Designing a nanobody against a DUF1488 family protein

The target was a DUF1488 family protein from Methylocystis heyeri, possibly a single domain of it: MAGTLGAPGFRAFLVEIGPHAVGVVTQEDDGFRFCAFKNRFRALEDQLFDDPDAARSAALELHCSAGRELSALTSLATG

The starting binder was a nanobody (VHH) of 122 residues: QVQLVESGGGLVQAGGSLRLSCAASGSSFRPYINGWYRQAPGKQRELVAVIIGGTDTIYADSVEGRSTISSDNAKNTVYLQLSSLKPEDTAVYYCNAYVLVPGSPREFWVYWGQGTQVTVSS

Computed backbone of the complex, before any changes:
């Protein structure tokens, strides 16, 4: 029954940063696979994490790093 | 036991519009997150749109500005409206749903439909 994903209940966990859903991790045999909801988190797409908290930590780090990087570039451009 | 059934697919001319429906059946089905994905021949399945809590929407760049995801809780149905259709929108469209696991505030069961074919002719 290839390609049809009828009713098997897979366990998944929402990955949130503050009030914003940024992706979801779905349980597999050997970890939790990340699926990004937003472009800025696609660096994590298909990565396998030990648990949902590890995925959230990686997403948070990426979020904070991207914010700092963009801010720095904008400051250099204007100033 | 939850079954998701997509409908509304078919053949449509480029520039046209289509509304896909994802109807849920089963007792006590209360999804928190609903999504639409698509897979074209020879390509990876990709996100099209997600609606969270019935209000927060997220769209893939490829359909932003010409797609709308919405939900009707009374009918247990989620819709994807596509307009300005292009041949590259040709794909099998799948809906899914994330349902809270009782007693686990951040854990979900994931359910997928079987897909509905959309073919956009030039």

Residues are numbered sequentially along each chain, not by an antibody scheme. Every structure and every effect on binding described here was computed, and none was measured.

The site lay largely on the target's strands and neighbouring loops. In the starting model, the binder's CDR3 ran alongside the target strand from Phe10 to Leu14, held by backbone hydrogen bonds. The binder's Leu47, Val50, Ile52 and Ile58 gathered around target Phe37, a loop residue. Each trial was compared with the baseline, the best design up to that point. Mutations are always in the binder, and the residues they contact are the target's.

Trial 1. V110M changed a CDR3 valine that lay against Phe10 and Ala12 and made a backbone hydrogen bond with Phe10. Predicted affinity rose, and V110M entered the baseline. Methionine kept both interactions with Phe10 but left Ala12, while the pose shifted and binder Ile33 reached target Phe37. A longer, flexible nonpolar side chain may have let the surfaces settle together more comfortably.

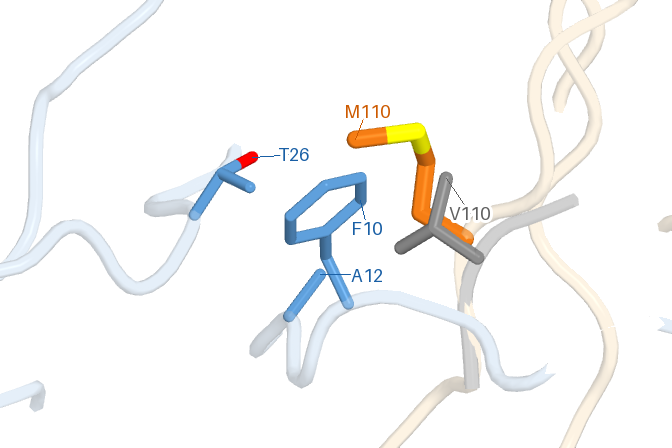
V110M near target Phe10, Ala12 and Thr26, with the old side chain in gray, the new one in orange and target residues in blue. Dashes in these pictures mark polar contacts in a single prediction; the description keeps to bonds found in a majority of the models.

Trial 2. Y32I/R106M/W109H altered CDR1 and CDR3. Tyr32 had no lasting contact, and Trp109 covered Gly9, Phe10 and Arg11. Arg106 made a backbone hydrogen bond with Leu14 and a salt bridge with Glu16, but also sat near the like charge of Arg56. The design ranked lower. Ile32 stayed clear of the target, Met106 only grazed Ala12 and Phe13, and His109 retained just Arg11. The drop could not be assigned to any single mutation.

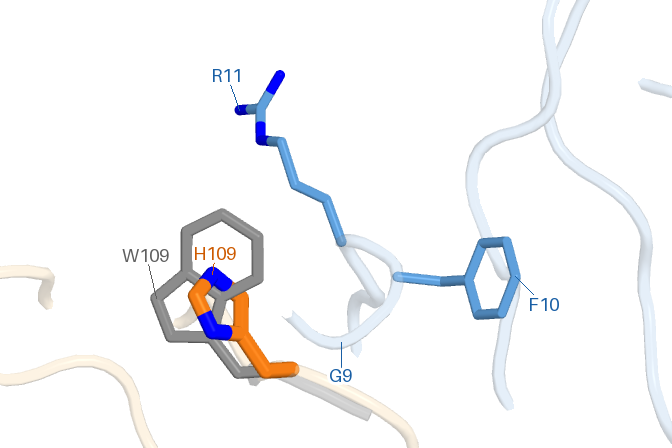
W109H with target Gly9, Phe10 and Arg11.

Trial 3. M110A shortened the methionine resting on Phe10. This variant was predicted to bind worse. Alanine preserved the backbone hydrogen bond but lost the packing, and the pose moved. Backbone pairing alone was apparently not enough here, and a methyl group offered little nonpolar surface to bury.

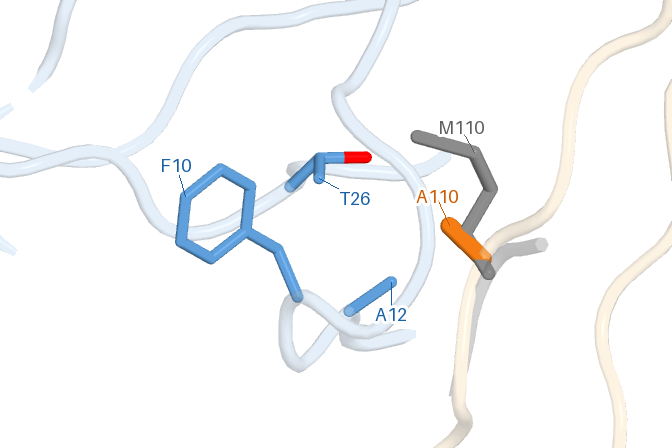
M110A with target Phe10, Ala12 and Thr26.

Trial 4. I52F put an aromatic ring in place of a CDR2 isoleucine that touched Phe37. The ranking stayed about level, so the baseline stood. Phe52 reached Ala21 as well as Phe37, and binder Glu46 gained a salt bridge with target Arg42. However, binder Ile33 left target Phe37, and binder Phe108 left target Leu14. Gains and losses may have cancelled.

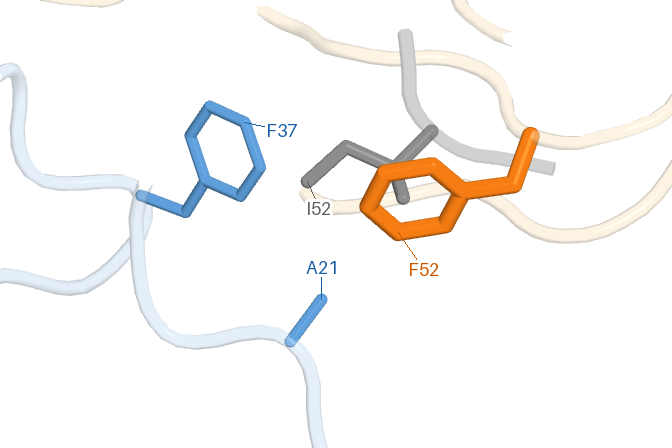
I52F with target Ala21 and Phe37.

Trial 5. E107I replaced a CDR3 glutamate that formed a salt bridge with Arg11 and leaned on Phe13. Predicted affinity fell. Isoleucine still met Phe13 but could not pair with the arginine. With no other contact changing, the lost salt bridge was the likeliest cause.

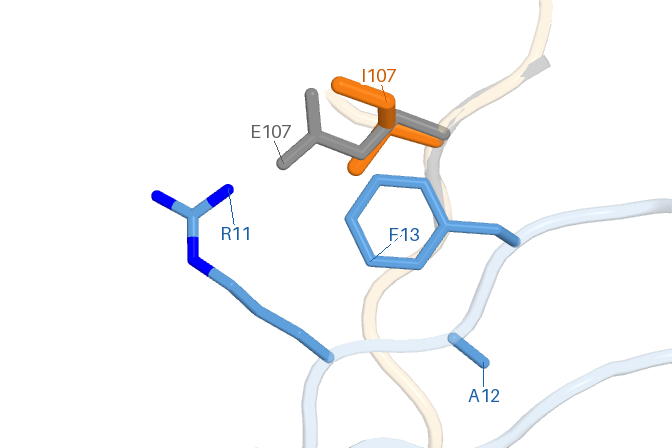
E107I with target Arg11, Ala12 and Phe13.

Trial 6. Y98F/L100K/M110V lay wholly in CDR3. Tyr98 had contacted Ala12 and Val24, Leu100 had no regular partner, and Met110 had rested on Phe10. The result was expected to be a weaker binder. Phe98 kept the tyrosine's contacts and Lys100 found none, while Val110 held only the backbone hydrogen bond. Undoing the mutation from trial 1 plausibly contributed, although it was not isolated here.

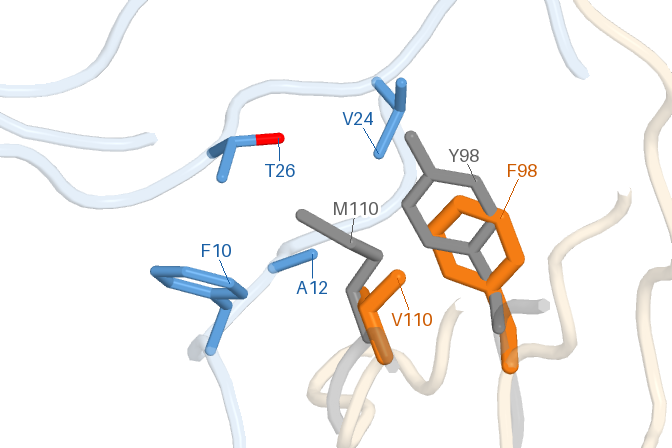
M110V and Y98F with target Phe10, Ala12, Val24 and Thr26.

Trial 7. Y59W/F108W/Y111F exchanged aromatic residues for other aromatics. Tyr59 brushed Arg42, Phe108 made a backbone hydrogen bond with Ala12 and sat against Leu14, and Tyr111 lay on Pro8 and Gly9. The combination ranked below the baseline. Trp59 had no stable contact, Trp108 added packing on Ala12, and Phe111 kept the same partners. Binder Arg106 traded its hydrogen bond with target Leu14 for a salt bridge with target Asp53. These changes gave no clear explanation.

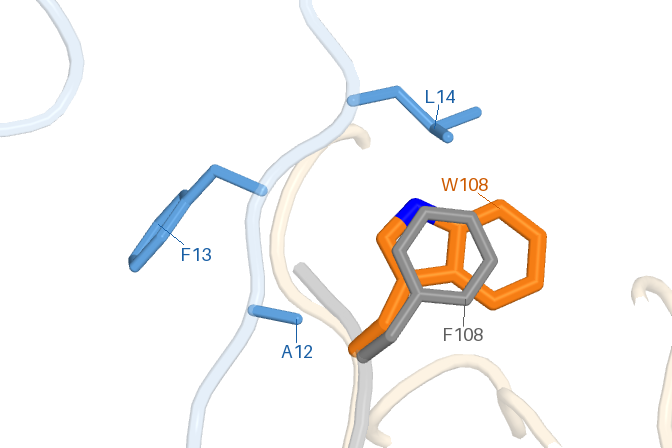
F108W with target Ala12, Phe13 and Leu14.

Trial 8. Y32F/R106K/E107N changed Tyr32, which lacked a steady partner, along with Arg106 and Glu107, which formed salt bridges with Glu16 and Arg11 respectively. Binding was predicted to be worse. Phe32 remained out of contact, and Lys106 kept the arginine's bonds without crowding Arg56. Asn107 touched Phe13 but lost the salt bridge. As in trial 5, the missing negative charge was a likely contributor.

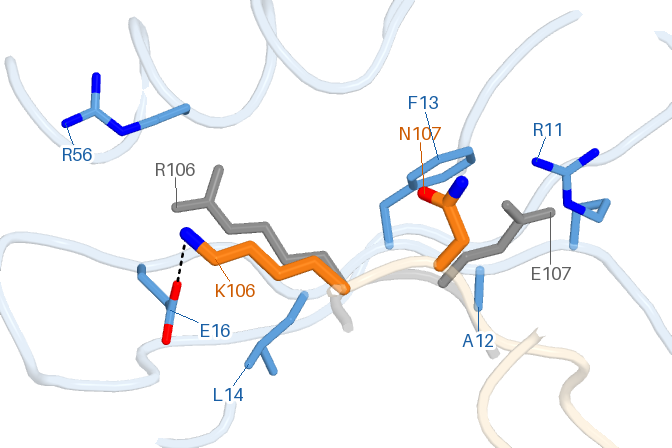
R106K and E107N with target Arg11, Phe13, Leu14, Glu16 and Arg56.

Trial 9. I52M/R106D/M110E replaced the isoleucine on Phe37, the arginine bonded to Leu14 and Glu16, and the methionine on Phe10. Predicted affinity dropped. Met52 contacted Ala21 and Phe37, but Asp106 merely skimmed the strand. Glu110 formed a hydrogen bond with Thr26 and gave up both the packing and the backbone bond with Phe10. A charge probably suited that largely nonpolar spot poorly, though the other mutations may have shared the cost.

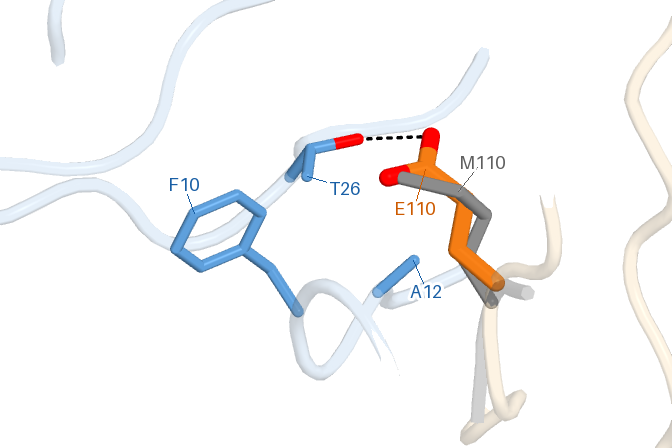
M110E with target Phe10, Ala12 and Thr26.

Trial 10. I33L/I58F/M110A involved all three CDRs. Ile33 had touched Phe37, Ile58 had touched Phe37 and Lys38, and Met110 had lain on Phe10. This design ranked lower. Leu33 and Phe58 kept their predecessors' partners, whereas Ala110 again lost the packing on Phe10. Binder Arg106 also lost its hydrogen bond with target Leu14. Given trial 3, the alanine may have been enough to account for the decline.

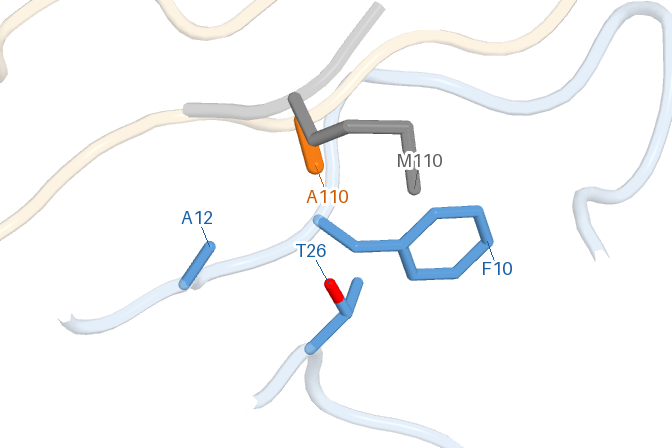
M110A with target Phe10, Ala12 and Thr26.

Trial 11. Y59K changed the CDR2 tyrosine that made only glancing contact with Arg42. Predicted affinity was essentially unchanged, and the mutation was not kept. Lys59 had no consistent partner, although binder Asp61 gained a hydrogen bond with target Asn39. Position 59 seemed too peripheral to matter much.

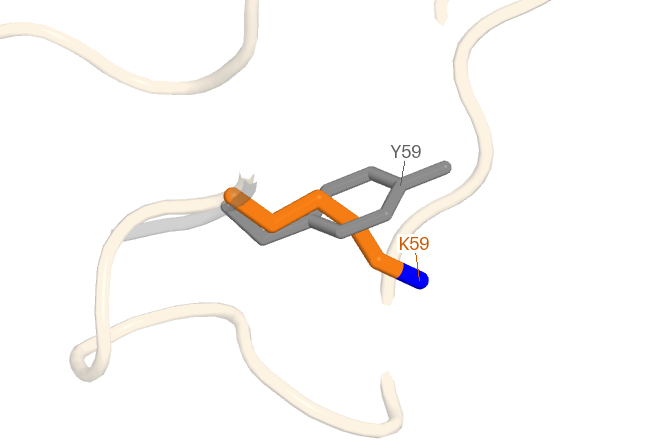
Y59K, with the old binder laid onto the new pose and no target residue close enough to be drawn.

Trial 12. R106H removed the arginine that bonded to the Leu14 backbone, paired with Glu16 and lay near Arg56. The design ranked about the same, leaving the baseline in place. Histidine lost both bonds and only brushed the nearby residues. Relief from repulsion by Arg56 may have offset the loss, or those bonds may have been worth little.

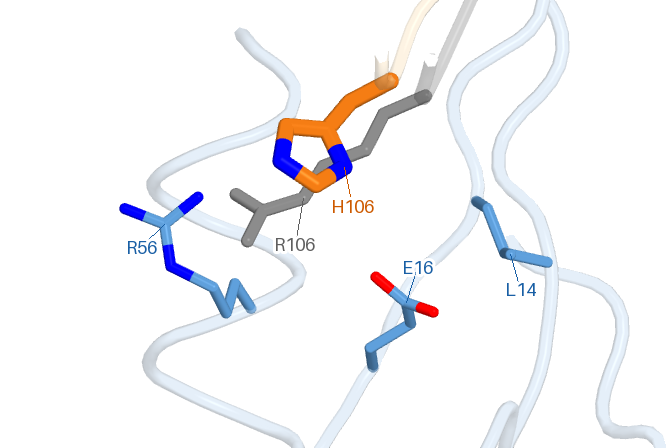
R106H with target Leu14, Glu16 and Arg56.

Trial 13. W109S swapped the large CDR3 ring over Gly9, Phe10 and Arg11 for a small polar side chain. The variant was predicted to bind better and became the baseline. Serine scarcely touched Phe10, but the interface rearranged. Binder Ile33 moved from target Phe37 to Leu14, and binder Leu47 and Asp61 engaged target Phe37 and Asn39 respectively. Binder Arg106 and Phe108 lost their hold on target Leu14. Removing bulk may have let the loop sit more easily, but similar shifts had accompanied the decline in trial 2, so contacts alone did not explain the gain.

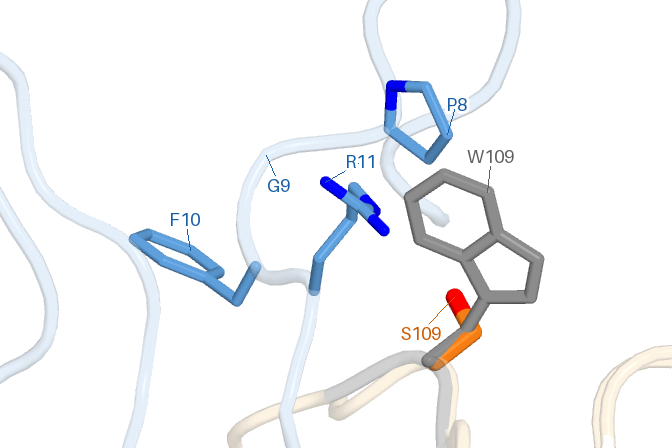
W109S with target Pro8, Gly9, Phe10 and Arg11.

Trial 14. S28T added a methyl group to a CDR1 serine with no persistent target contact. Predicted affinity held steady, and Ser28 was retained. Threonine also stayed off the target, which was presumably why this conservative change made no real difference.

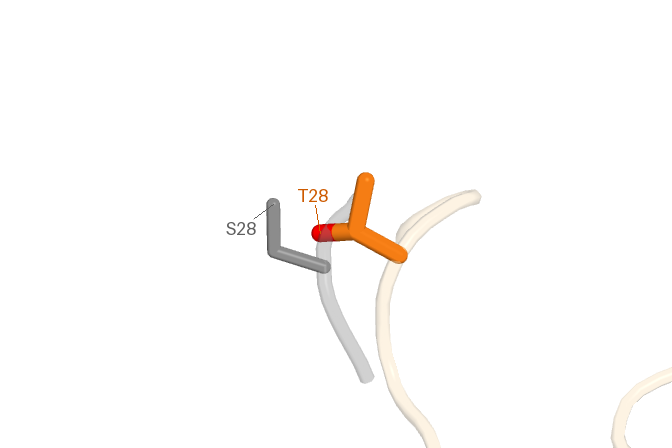
S28T, with no target residue close enough to be drawn.

Trial 15. Y111M replaced a CDR3 tyrosine that had no dependable contact in the current baseline. The mutant was expected to be a weaker binder. Methionine made no firm contact either, but the pose shifted. The contacts offered no reason, though the ring may have helped to shape the loop.

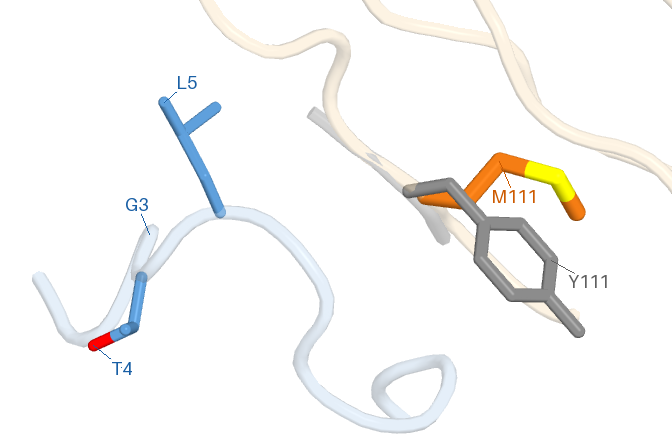
Y111M with target Gly3, Thr4 and Leu5.

Trial 16. I33V/Y98L/R106T made each of its positions smaller. Ile33 had rested on Leu14, Tyr98 had met Ala12 and Val24, and Arg106 by now only grazed Ala12, Phe13 and Leu14. Predicted affinity rose sharply, and all three mutations entered the baseline. Val33 stayed on Leu14 and was joined there by Leu98 and by the binder's Tyr32 and Phe108. Binder Met110 moved its side chain from target Phe10 to Ala12, while Thr106 barely met the strand. Smaller side chains may have allowed a snug nonpolar cluster around Leu14, although no mutation could be credited alone.

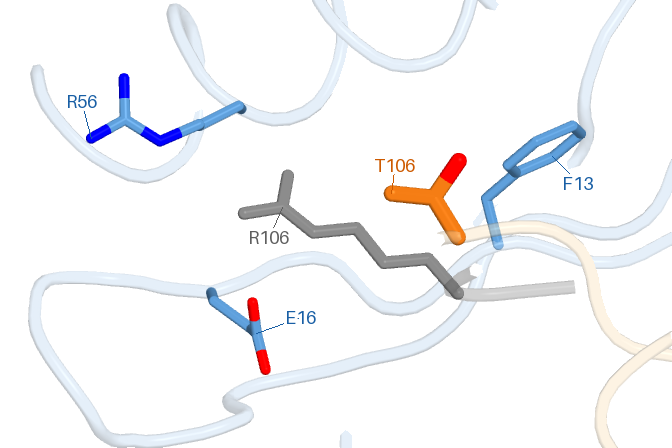
R106T with target Phe13, Glu16 and Arg56.

Trial 17. Y32V/I52L/I58R changed the tyrosine now on Leu14, the isoleucine on Phe37, and the isoleucine spanning Phe37 and Lys38. The design ranked far lower and was set aside. Val32 lost touch with the target, and binder Val33 also left target Leu14, while Leu52 stayed on Phe37. Arg58 gained a hydrogen bond with the Ala21 backbone but left Phe37 and brought its positive charge close to Lys38. Charge repulsion and a thinner cluster around Leu14 could both have contributed.

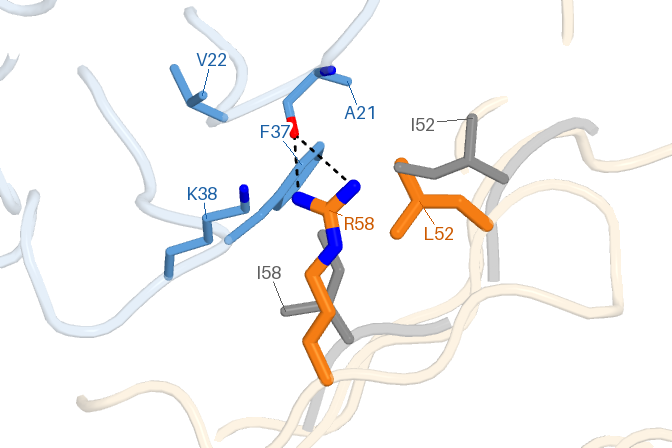
I58R and I52L with target Ala21, Val22, Phe37 and Lys38.

The best design came from trial 16 and carried I33V/Y98L/R106T/W109S/V110M. It was predicted to bind far better than the starting nanobody, and its interface was modelled with confidence.

Its sequence was: QVQLVESGGGLVQAGGSLRLSCAASGSSFRPYVNGWYRQAPGKQRELVAVIIGGTDTIYADSVEGRSTISSDNAKNTVYLQLSSLKPEDTAVYYCNALVLVPGSPTEFSMYWGQGTQVTVSS

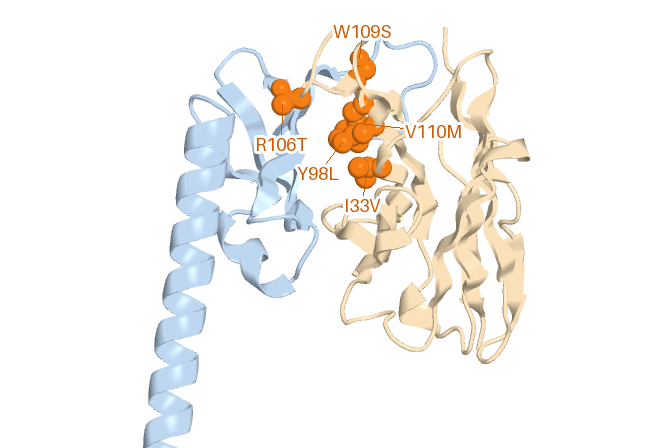
The whole final complex, with the target in pale blue, the binder in pale orange and side chains that differ from the start as orange spheres.

The predictions favored a binder whose CDR3 paired with the target strand, through backbone hydrogen bonds from binder Phe108 to target Ala12 and from binder Met110 to target Phe10. Position 107 did best with glutamate, opposite target Arg11. Position 110 favored a long nonpolar side chain, which finally lay on target Ala12 and Val24. Target Leu14 was best enclosed by the binder's aromatic Tyr32 and Phe108 and aliphatic Val33 and Leu98. Target Phe37 was met by nonpolar side chains at binder positions 47, 50, 52 and 58, with room for a ring at 52. Serine was preferred to tryptophan at binder position 109, and position 106 did not need a charge.

The clearest things to avoid in the binder, by these predictions, were removing the acid at 107, shrinking 110 to alanine and replacing Tyr111 with methionine. An acid at 110, a positive charge at 58 beside target Lys38 and loss of the ring at 32 also looked unfavorable, though each was tested only alongside other mutations.